# Mutating a nanobody against a bacterial PIN domain-containing protein

The target, a bacterial PIN domain-containing protein: MSGSKFLLDTNIVIGLLKGHQIVLGILQDHAVELDICAHSFITRIELLSYPGITEAEVQGITRILQIMRYLPMTQAIEDMTIQFRRQYSLKIPDAIIAATAKVTCLELLTLDQQLANRMSEILEQTE

The starting nanobody, numbered sequentially rather than by an antibody scheme: QWQLVESGGGLVQAGGSLRLSCTASGFTETIGIMGWYRQTAGNEREWVAFILVNGLTLYADSVKGRFTISRDNAKNTVYLQMNSLKPEDTAVYYCAALPSDLIPFSWGQGTPVTVSS

Co-folded model of the target and the binder:
């Protein structure tokens, strides 16, 4: 654990970028600083893949993502994603983020209550 | 309707200083990230600096130690203090606010800075 405690899903990262009060409140309530956070390869894909993105936007978004630890796809995450898809019928993006949190032992921060509830279920059943 | 209005540009001799400002209007919420880009003729815009709502600042390597970004949340204003200016800093400087929901950046009209040798 390179000092990271939290995995931010894409909507948390977007909320930070736009100053969304709910997201700022979550980060404040957990005393979350970006240097103890991580983001998944799926978040980088989602932020950088919108049609018409400019080089200036790529530079800016990349610089902000670099404050946090980057988590690439690994075979362990891929295998866990397959397992979670079978056991919990999760859509691929949700299964990837849940598997990433589980494999890396990070606490997932998300605005998606259904995913948060599923993550709690996953942690109870795999222990 | 978002509007970003820059000011403070001008002509200055090398080694001099300028202070740019950018005021945001039409926003009803806190802007999470504000910053500055610059553009020379024939080139794409180049990132200069960002400031996050939590006070964290980020700078391009070419300006570290010479430029300082700050913000006044009460005035919805971001500033760029530019010291020890070099001819290479000559550009049009644009205020930027990062997109919400993956919408493109909001940009100001630009303020020209010319640094003479």
């Amino acid at each position: 654990m390179s000092g990271s405690k939290f995995l931010l899903d894409t909507n948390i990262v977007i909320g930070l970028l736009k100053g969304h009060q709910i997201v700022l409140g979550i980060l404040q309530d957990h005393a979350v600083e970006l240097d103890i956070c991580a983001h998944s390869f799926i978040t980088r894909i989602e932020l950088l893949s919108y049609p018409g993105i400019t080089e200036a936007e790529v530079q800016g978004i990349t610089r902000i993502l670099q404050i946090m630890r980057y988590l690439p796809m690994t075979q362990a995450i891929e295998d866990m994603t397959i397992q979670f898809r079978r056991q919990y019928s999760l859509k691929i993006p949700d299964a990837i983020i849940a598997a990433t949190a589980k494999v890396t032992c990070l606490e997932l921060l998300t605005l998606d209550q259904q995913l948060a509830n599923r993550m709690s279920e996953i942690l109870e059943q795999t222990e | 309707q978002w509007q970003l209005v820059e000011s403070g540009g001008g002509l200055v001799q090398a080694g001099g200083s300028l202070r740019l400002s950018c005021t945001a209007s039409g926003f009803t919420e806190t802007i999470g990230i504000m910053g500055w880009y610059r553009q020379t003729a024939g080139n794409e815009r180049e990132w200069v600096a960002f400031i996050l709502v939590n006070g964290l600042t980020l700078y391009a390597d070419s300006v570290k130690g010479r430029f300082t970004i700050s913000r006044d949340n009460a005035k919805n204003t971001v500033y760029l203090q530019m010291n020890s200016l070099k001819p290479e800093d000559t550009a049009v400087y644009y205020c930027a606010a990062l997109p919400s929901d993956l919408i493109p950046f909001s940009w100001g009209q630009g303020t020209p800075v010319t640094v003479s040798s």

All structures and outcomes here were computed predictions, with no binding measurements behind them.

Mutant 1. Changing the nanobody's Asp101 to Phe, in CDR3, was predicted to be harmful. The aspartate had formed a salt bridge with target Lys18, which an uncharged ring cannot do. Losing that charge pair probably contributed, although the mutant could not be placed on the target reliably enough to read its contacts.

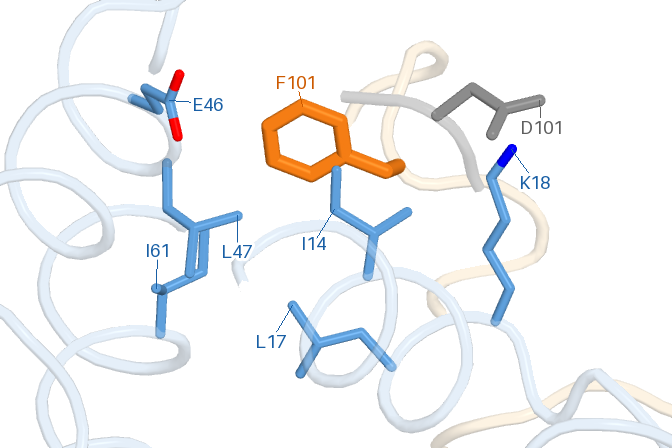
Asp101 to Phe, with the old side chain in gray, the new one in orange, and target residues including Leu17, Lys18 and Leu47 in blue. Here and below, any dashes link polar atoms that lie close in one sampled model; the text counts only contacts that most of the models share.

Mutant 2. With Asp101 to Lys, the nanobody ranked far lower than the starting design. Its bound position was again uncertain. Phenylalanine had only removed the attraction to target Lys18, whereas lysine may have turned it into repulsion, which would fit the larger penalty.

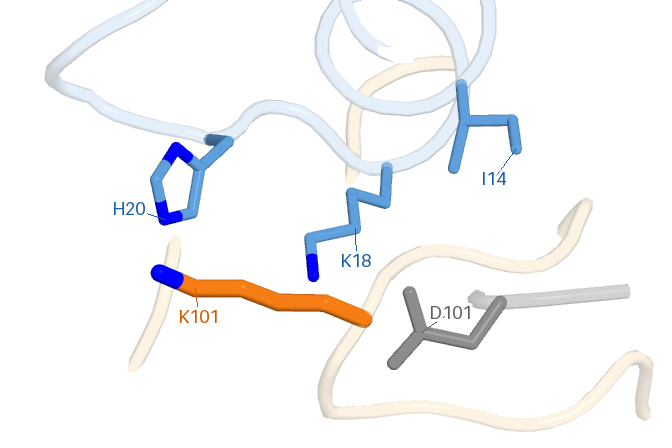
Asp101 to Lys, overlaid on the earlier design's pose, with target Ile14, Lys18 and His20.

Mutant 3. Ile33 to Leu, in CDR1, outperformed the starting design in silico by a wide margin and became the running best. Isoleucine had rested against target Leu17 and Ile64. Leucine stayed against Leu17 and added a backbone-to-backbone hydrogen bond with it. The nanobody's Leu98 also gained contact with Leu17, while its Leu102 left target Leu47. Moving the side-chain branch farther from the backbone may have let the two main chains approach each other.

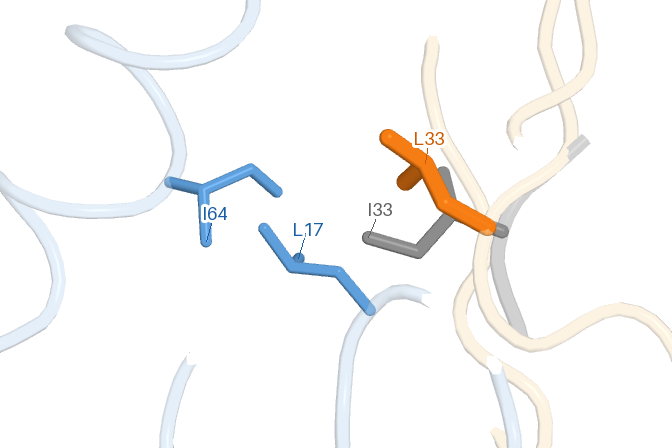
Ile33 to Leu beside target Leu17 and Ile64.

Mutant 4. The CDR3 mutation Phe105 to Ile ranked far lower than the running best. Phenylalanine had lain against target Glu57 and hydrogen-bonded to it through the backbone. Isoleucine kept both interactions and also touched target Ala56, so the contacts did not explain the drop. A flat ring may have fitted this surface better than a branched chain.

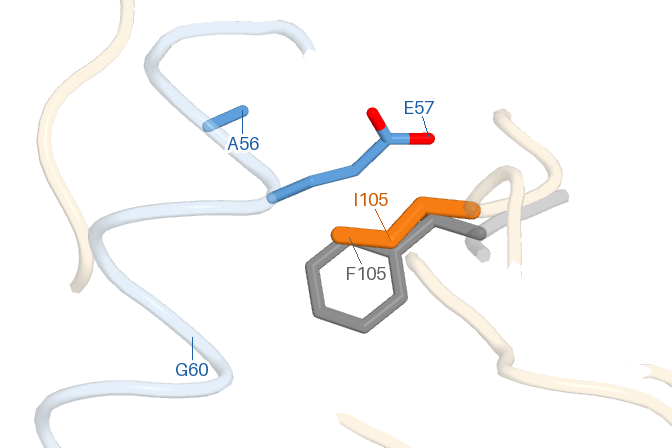
Phe105 to Ile with target Ala56, Glu57 and Gly60.

Mutant 5. Ile103 to Phe, also in CDR3, was predicted to be helpful and joined Leu33 in the running best. Where isoleucine had only grazed target Tyr50, phenylalanine nestled among Tyr50, Ile53, Glu57 and Ile61. The nanobody's Phe105 reached Ile61 as well. The larger ring seemed to fill a mostly hydrophobic space that had been underused.

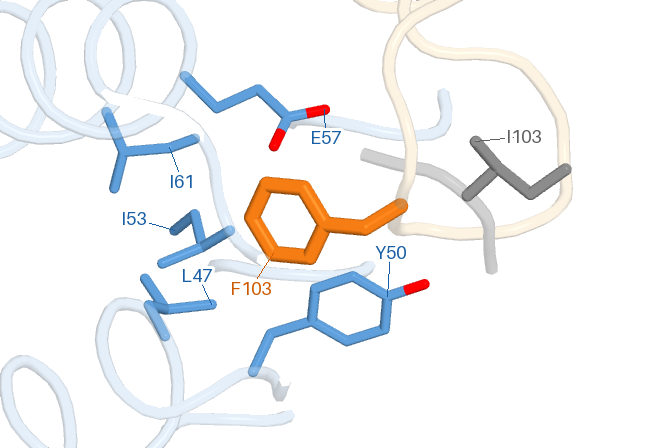
Ile103 to Phe among target Leu47, Tyr50, Ile53, Glu57 and Ile61.

Mutant 6. Phe105 to Tyr underperformed the running best in silico. Tyrosine preserved the packing and backbone hydrogen bond with target Glu57 but lost the contact with target Ile61. Its added hydroxyl may have been too bulky or too polar here, though keeping the ring appeared less costly than removing it.

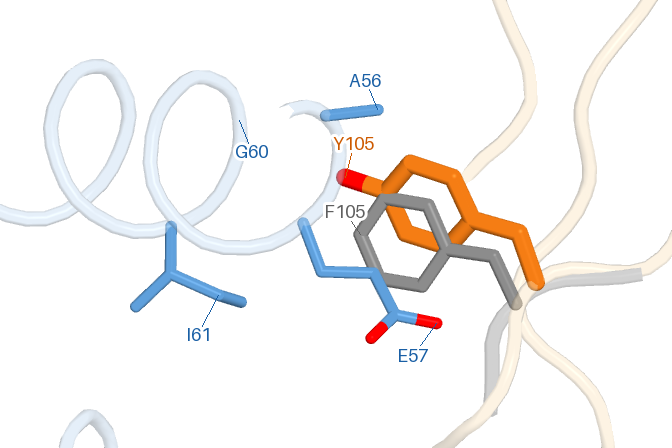
Phe105 to Tyr near target Ala56, Glu57, Gly60 and Ile61.

Mutant 7. In CDR1, Gly32 to Gln was predicted to be very harmful. Glycine had skimmed the target from Leu16 through Gly19, and the mutant gave no trustworthy binding geometry. Since glycine has no side chain, a plausible reading was that this close approach left no room for glutamine.

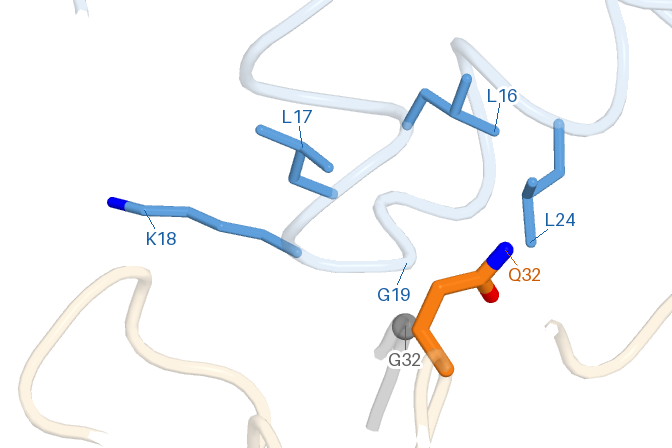
Gly32 to Gln with target Leu16, Leu17, Lys18, Gly19 and Leu24.

Mutant 8. Leu102 to Ser, in CDR3, ranked higher and was carried forward with Leu33 and Phe103. By this stage leucine had been leaning on target Ile14 and Lys18, and serine instead made a backbone hydrogen bond to Lys18. In CDR1, Thr30 regained a hydrogen bond to target Gln21, and Gly32 bonded to the backbones of target Leu17 and Lys18. In exchange, the nanobody's Ser100 lost its backbone bond to Lys18, and Phe103 drew away from target Ile53 and Glu57. The smaller residue may have let both loops resettle, trading some packing for hydrogen bonding.

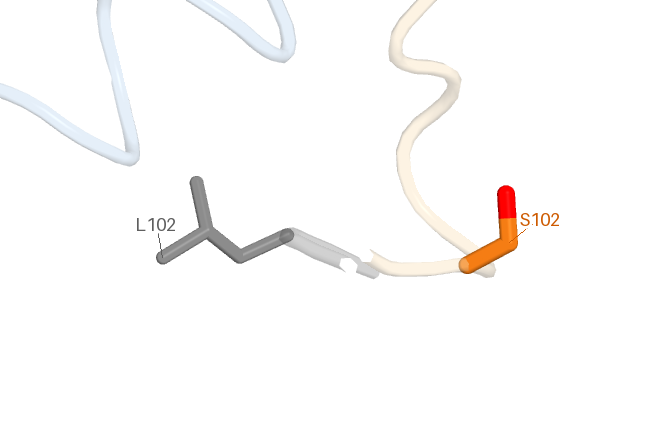
Leu102 to Ser, with the old binder overlaid on the new pose and no target residue near enough to draw.

Mutant 9. Leu56 to Met, in CDR2, was predicted to be harmless but offered no advantage, so leucine stayed. Methionine settled against target Leu34 and Ile67, which leucine had only brushed. The cost of ordering a more flexible side chain may have offset the closer contact.

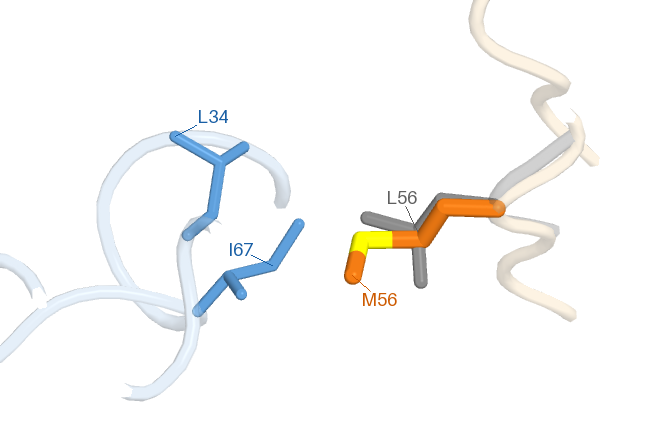
Leu56 to Met beside target Leu34 and Ile67.

Mutant 10. Another CDR2 mutation, Phe50 to Arg, heavily underperformed in silico. The ring had covered target Gly60 and Ile64, where glycine leaves room for a flat group to lie along the helix. No dependable complex emerged for arginine, whose charge was probably ill suited to that nonpolar patch.

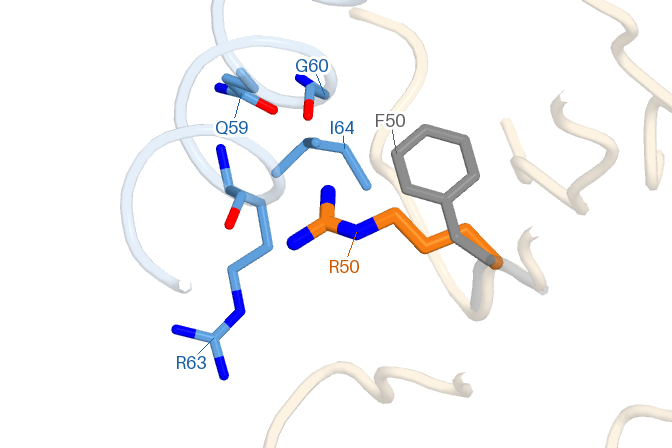
Phe50 to Arg, overlaid on the earlier design's pose, with target Gln59, Gly60, Arg63 and Ile64.

Mutant 11. Changing Phe105 to Leu left the nanobody ranked far lower than the running best. Leucine retained the packing and backbone bond with target Glu57, and Leu98 gained contact with target Lys18. However, Thr30 lost its hydrogen bond to target Gln21, Gly32 its backbone bond with target Leu17, and Pro104 its contact with target Ile53. Hydrophobicity alone seemed insufficient, and the ring may have helped seat the whole nanobody.

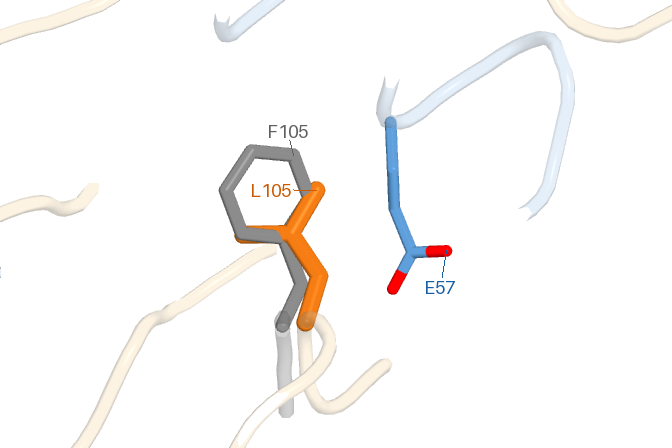
Phe105 to Leu next to target Glu57.

Mutant 12. Leu58 to Arg, in CDR2, was predicted to be strongly harmful. Leucine had spanned target Ile64 and Ile67, but arginine held only Ile67. A new contact between the nanobody's Phe50 and target Arg63 did not compensate. A positive charge beside these isoleucines, and near Arg63, was probably unfavorable.

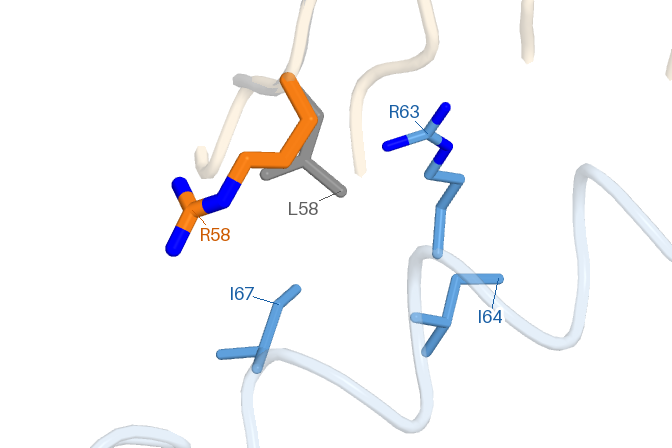
Leu58 to Arg with target Arg63, Ile64 and Ile67.

Mutant 13. Leu58 to Gln ranked lower than the running best. Glutamine likewise kept target Ile67 and gave up Ile64. Elsewhere, Gly32 lost its backbone bond with target Lys18, and Pro104 left target Ile53. The milder penalty suggested that polarity was unwelcome here and positive charge more so.

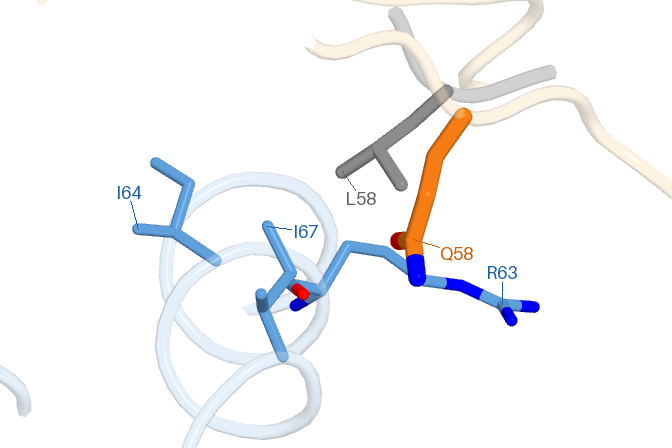
Leu58 to Gln alongside target Arg63, Ile64 and Ile67.

Mutant 14. Pro99 to Met, in CDR3, ranked about level with the running best and was not kept. Both residues made only glancing contact with target Lys18, although framework Trp107 gained contact with target Glu57. This side chain apparently contributed little to the interface.

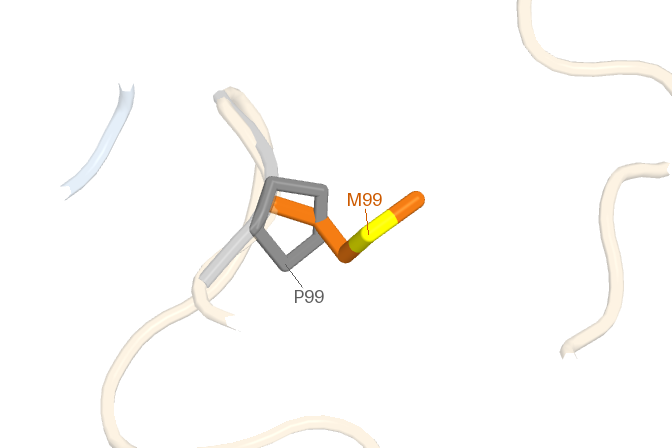
Pro99 to Met, with no target residue close enough to show.

Mutant 15. Phe105 to His underperformed severely in silico. The mutant's placement was too uncertain to tell whether the packing and backbone bond with target Glu57 survived. Histidine is aromatic but smaller and more polar than phenylalanine. Together with isoleucine, tyrosine and leucine, it suggested that this site needed both ring shape and nonpolar character.

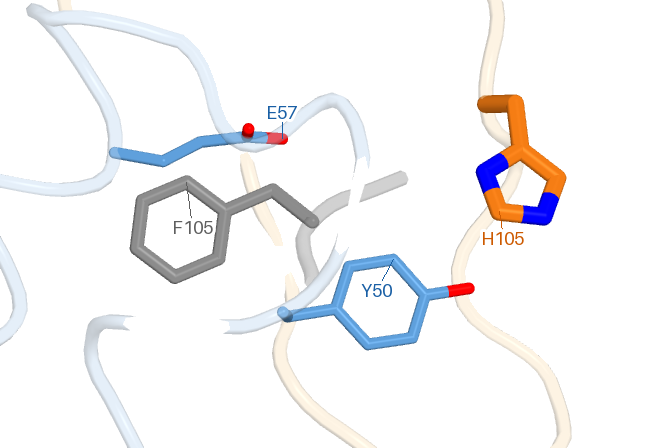
Phe105 to His, overlaid on the earlier design's pose, with target Tyr50 and Glu57.

Mutant 16. Leu58 to Ile was predicted to be harmless, and the running best stayed unchanged. Isoleucine maintained the contacts with target Ile64 and Ile67 and also touched Arg63. Set against arginine and glutamine, it implied that hydrophobic coverage mattered more here than exact branching.

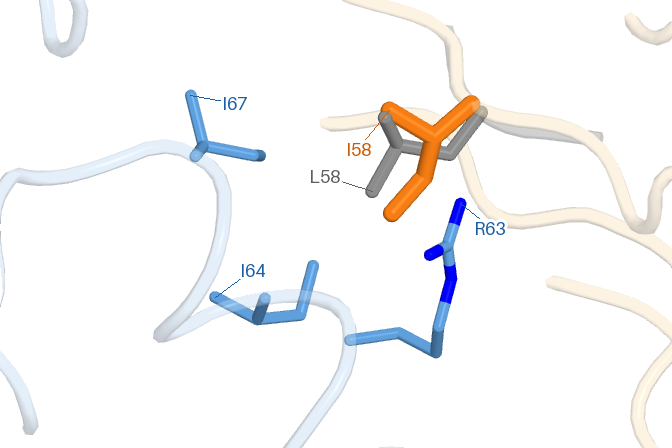
Leu58 to Ile near target Arg63, Ile64 and Ile67.

Mutant 17. With Leu98 to Tyr, in CDR3, the nanobody ranked about the same, so leucine was retained. Tyrosine kept the contact with target Leu17 and extended to Lys18. Meanwhile, Ser102 lost its backbone bond to Lys18, Phe103 its contact with that lysine, and Thr30 its hydrogen bond to target Gln21. Gains and losses may have cancelled.

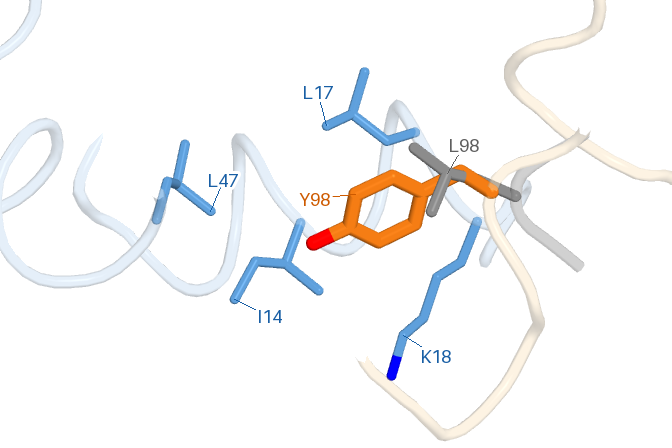
Leu98 to Tyr among target Ile14, Leu17, Lys18 and Leu47.

The overall best was mutant 8, which combined Ile33 to Leu, Ile103 to Phe and Leu102 to Ser. It ranked far higher than the starting design, and its interface was predicted with confidence.

Its sequence: QWQLVESGGGLVQAGGSLRLSCTASGFTETIGLMGWYRQTAGNEREWVAFILVNGLTLYADSVKGRFTISRDNAKNTVYLQMNSLKPEDTAVYYCAALPSDSFPFSWGQGTPVTVSS

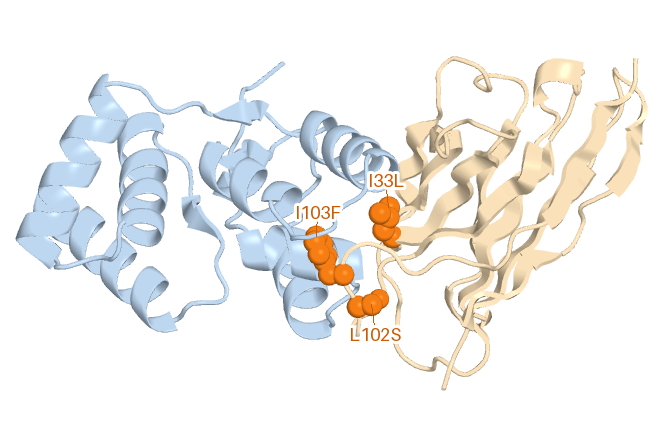
The whole final complex, with the target in pale blue, the nanobody in pale orange, and the side chains of Leu33, Ser102 and Phe103 as orange spheres.

Around target Leu17 and Lys18, the predictions favored close backbone hydrogen bonding, with glycine at nanobody position 32, leucine at 33 and a small serine at 102. On the target's nonpolar surfaces, they favored Phe103 against Tyr50 and Ile61, Phe50 over Gly60 and Ile64, and leucine or isoleucine at 58 across Ile64 and Ile67. At position 105, beside target Glu57, they preferred phenylalanine to every alternative tried. The nanobody's Thr30, Tyr37, Trp47, Val53, Pro104 and Trp107 completed the modelled interface but were never varied, while positions 56, 98 and 99 each tolerated a replacement without benefit.

The predictions argued against bulk at 32, arginine at 50, polar or positive side chains at 58, and even conservative changes at 105. They also preferred aspartate to phenylalanine or lysine at 101 in the starting design, although its salt bridge was not among the final contacts. Overall, they favored a binder that laid well-fitted nonpolar side chains along the target's helices while leaving its own loops room to meet the target's backbone.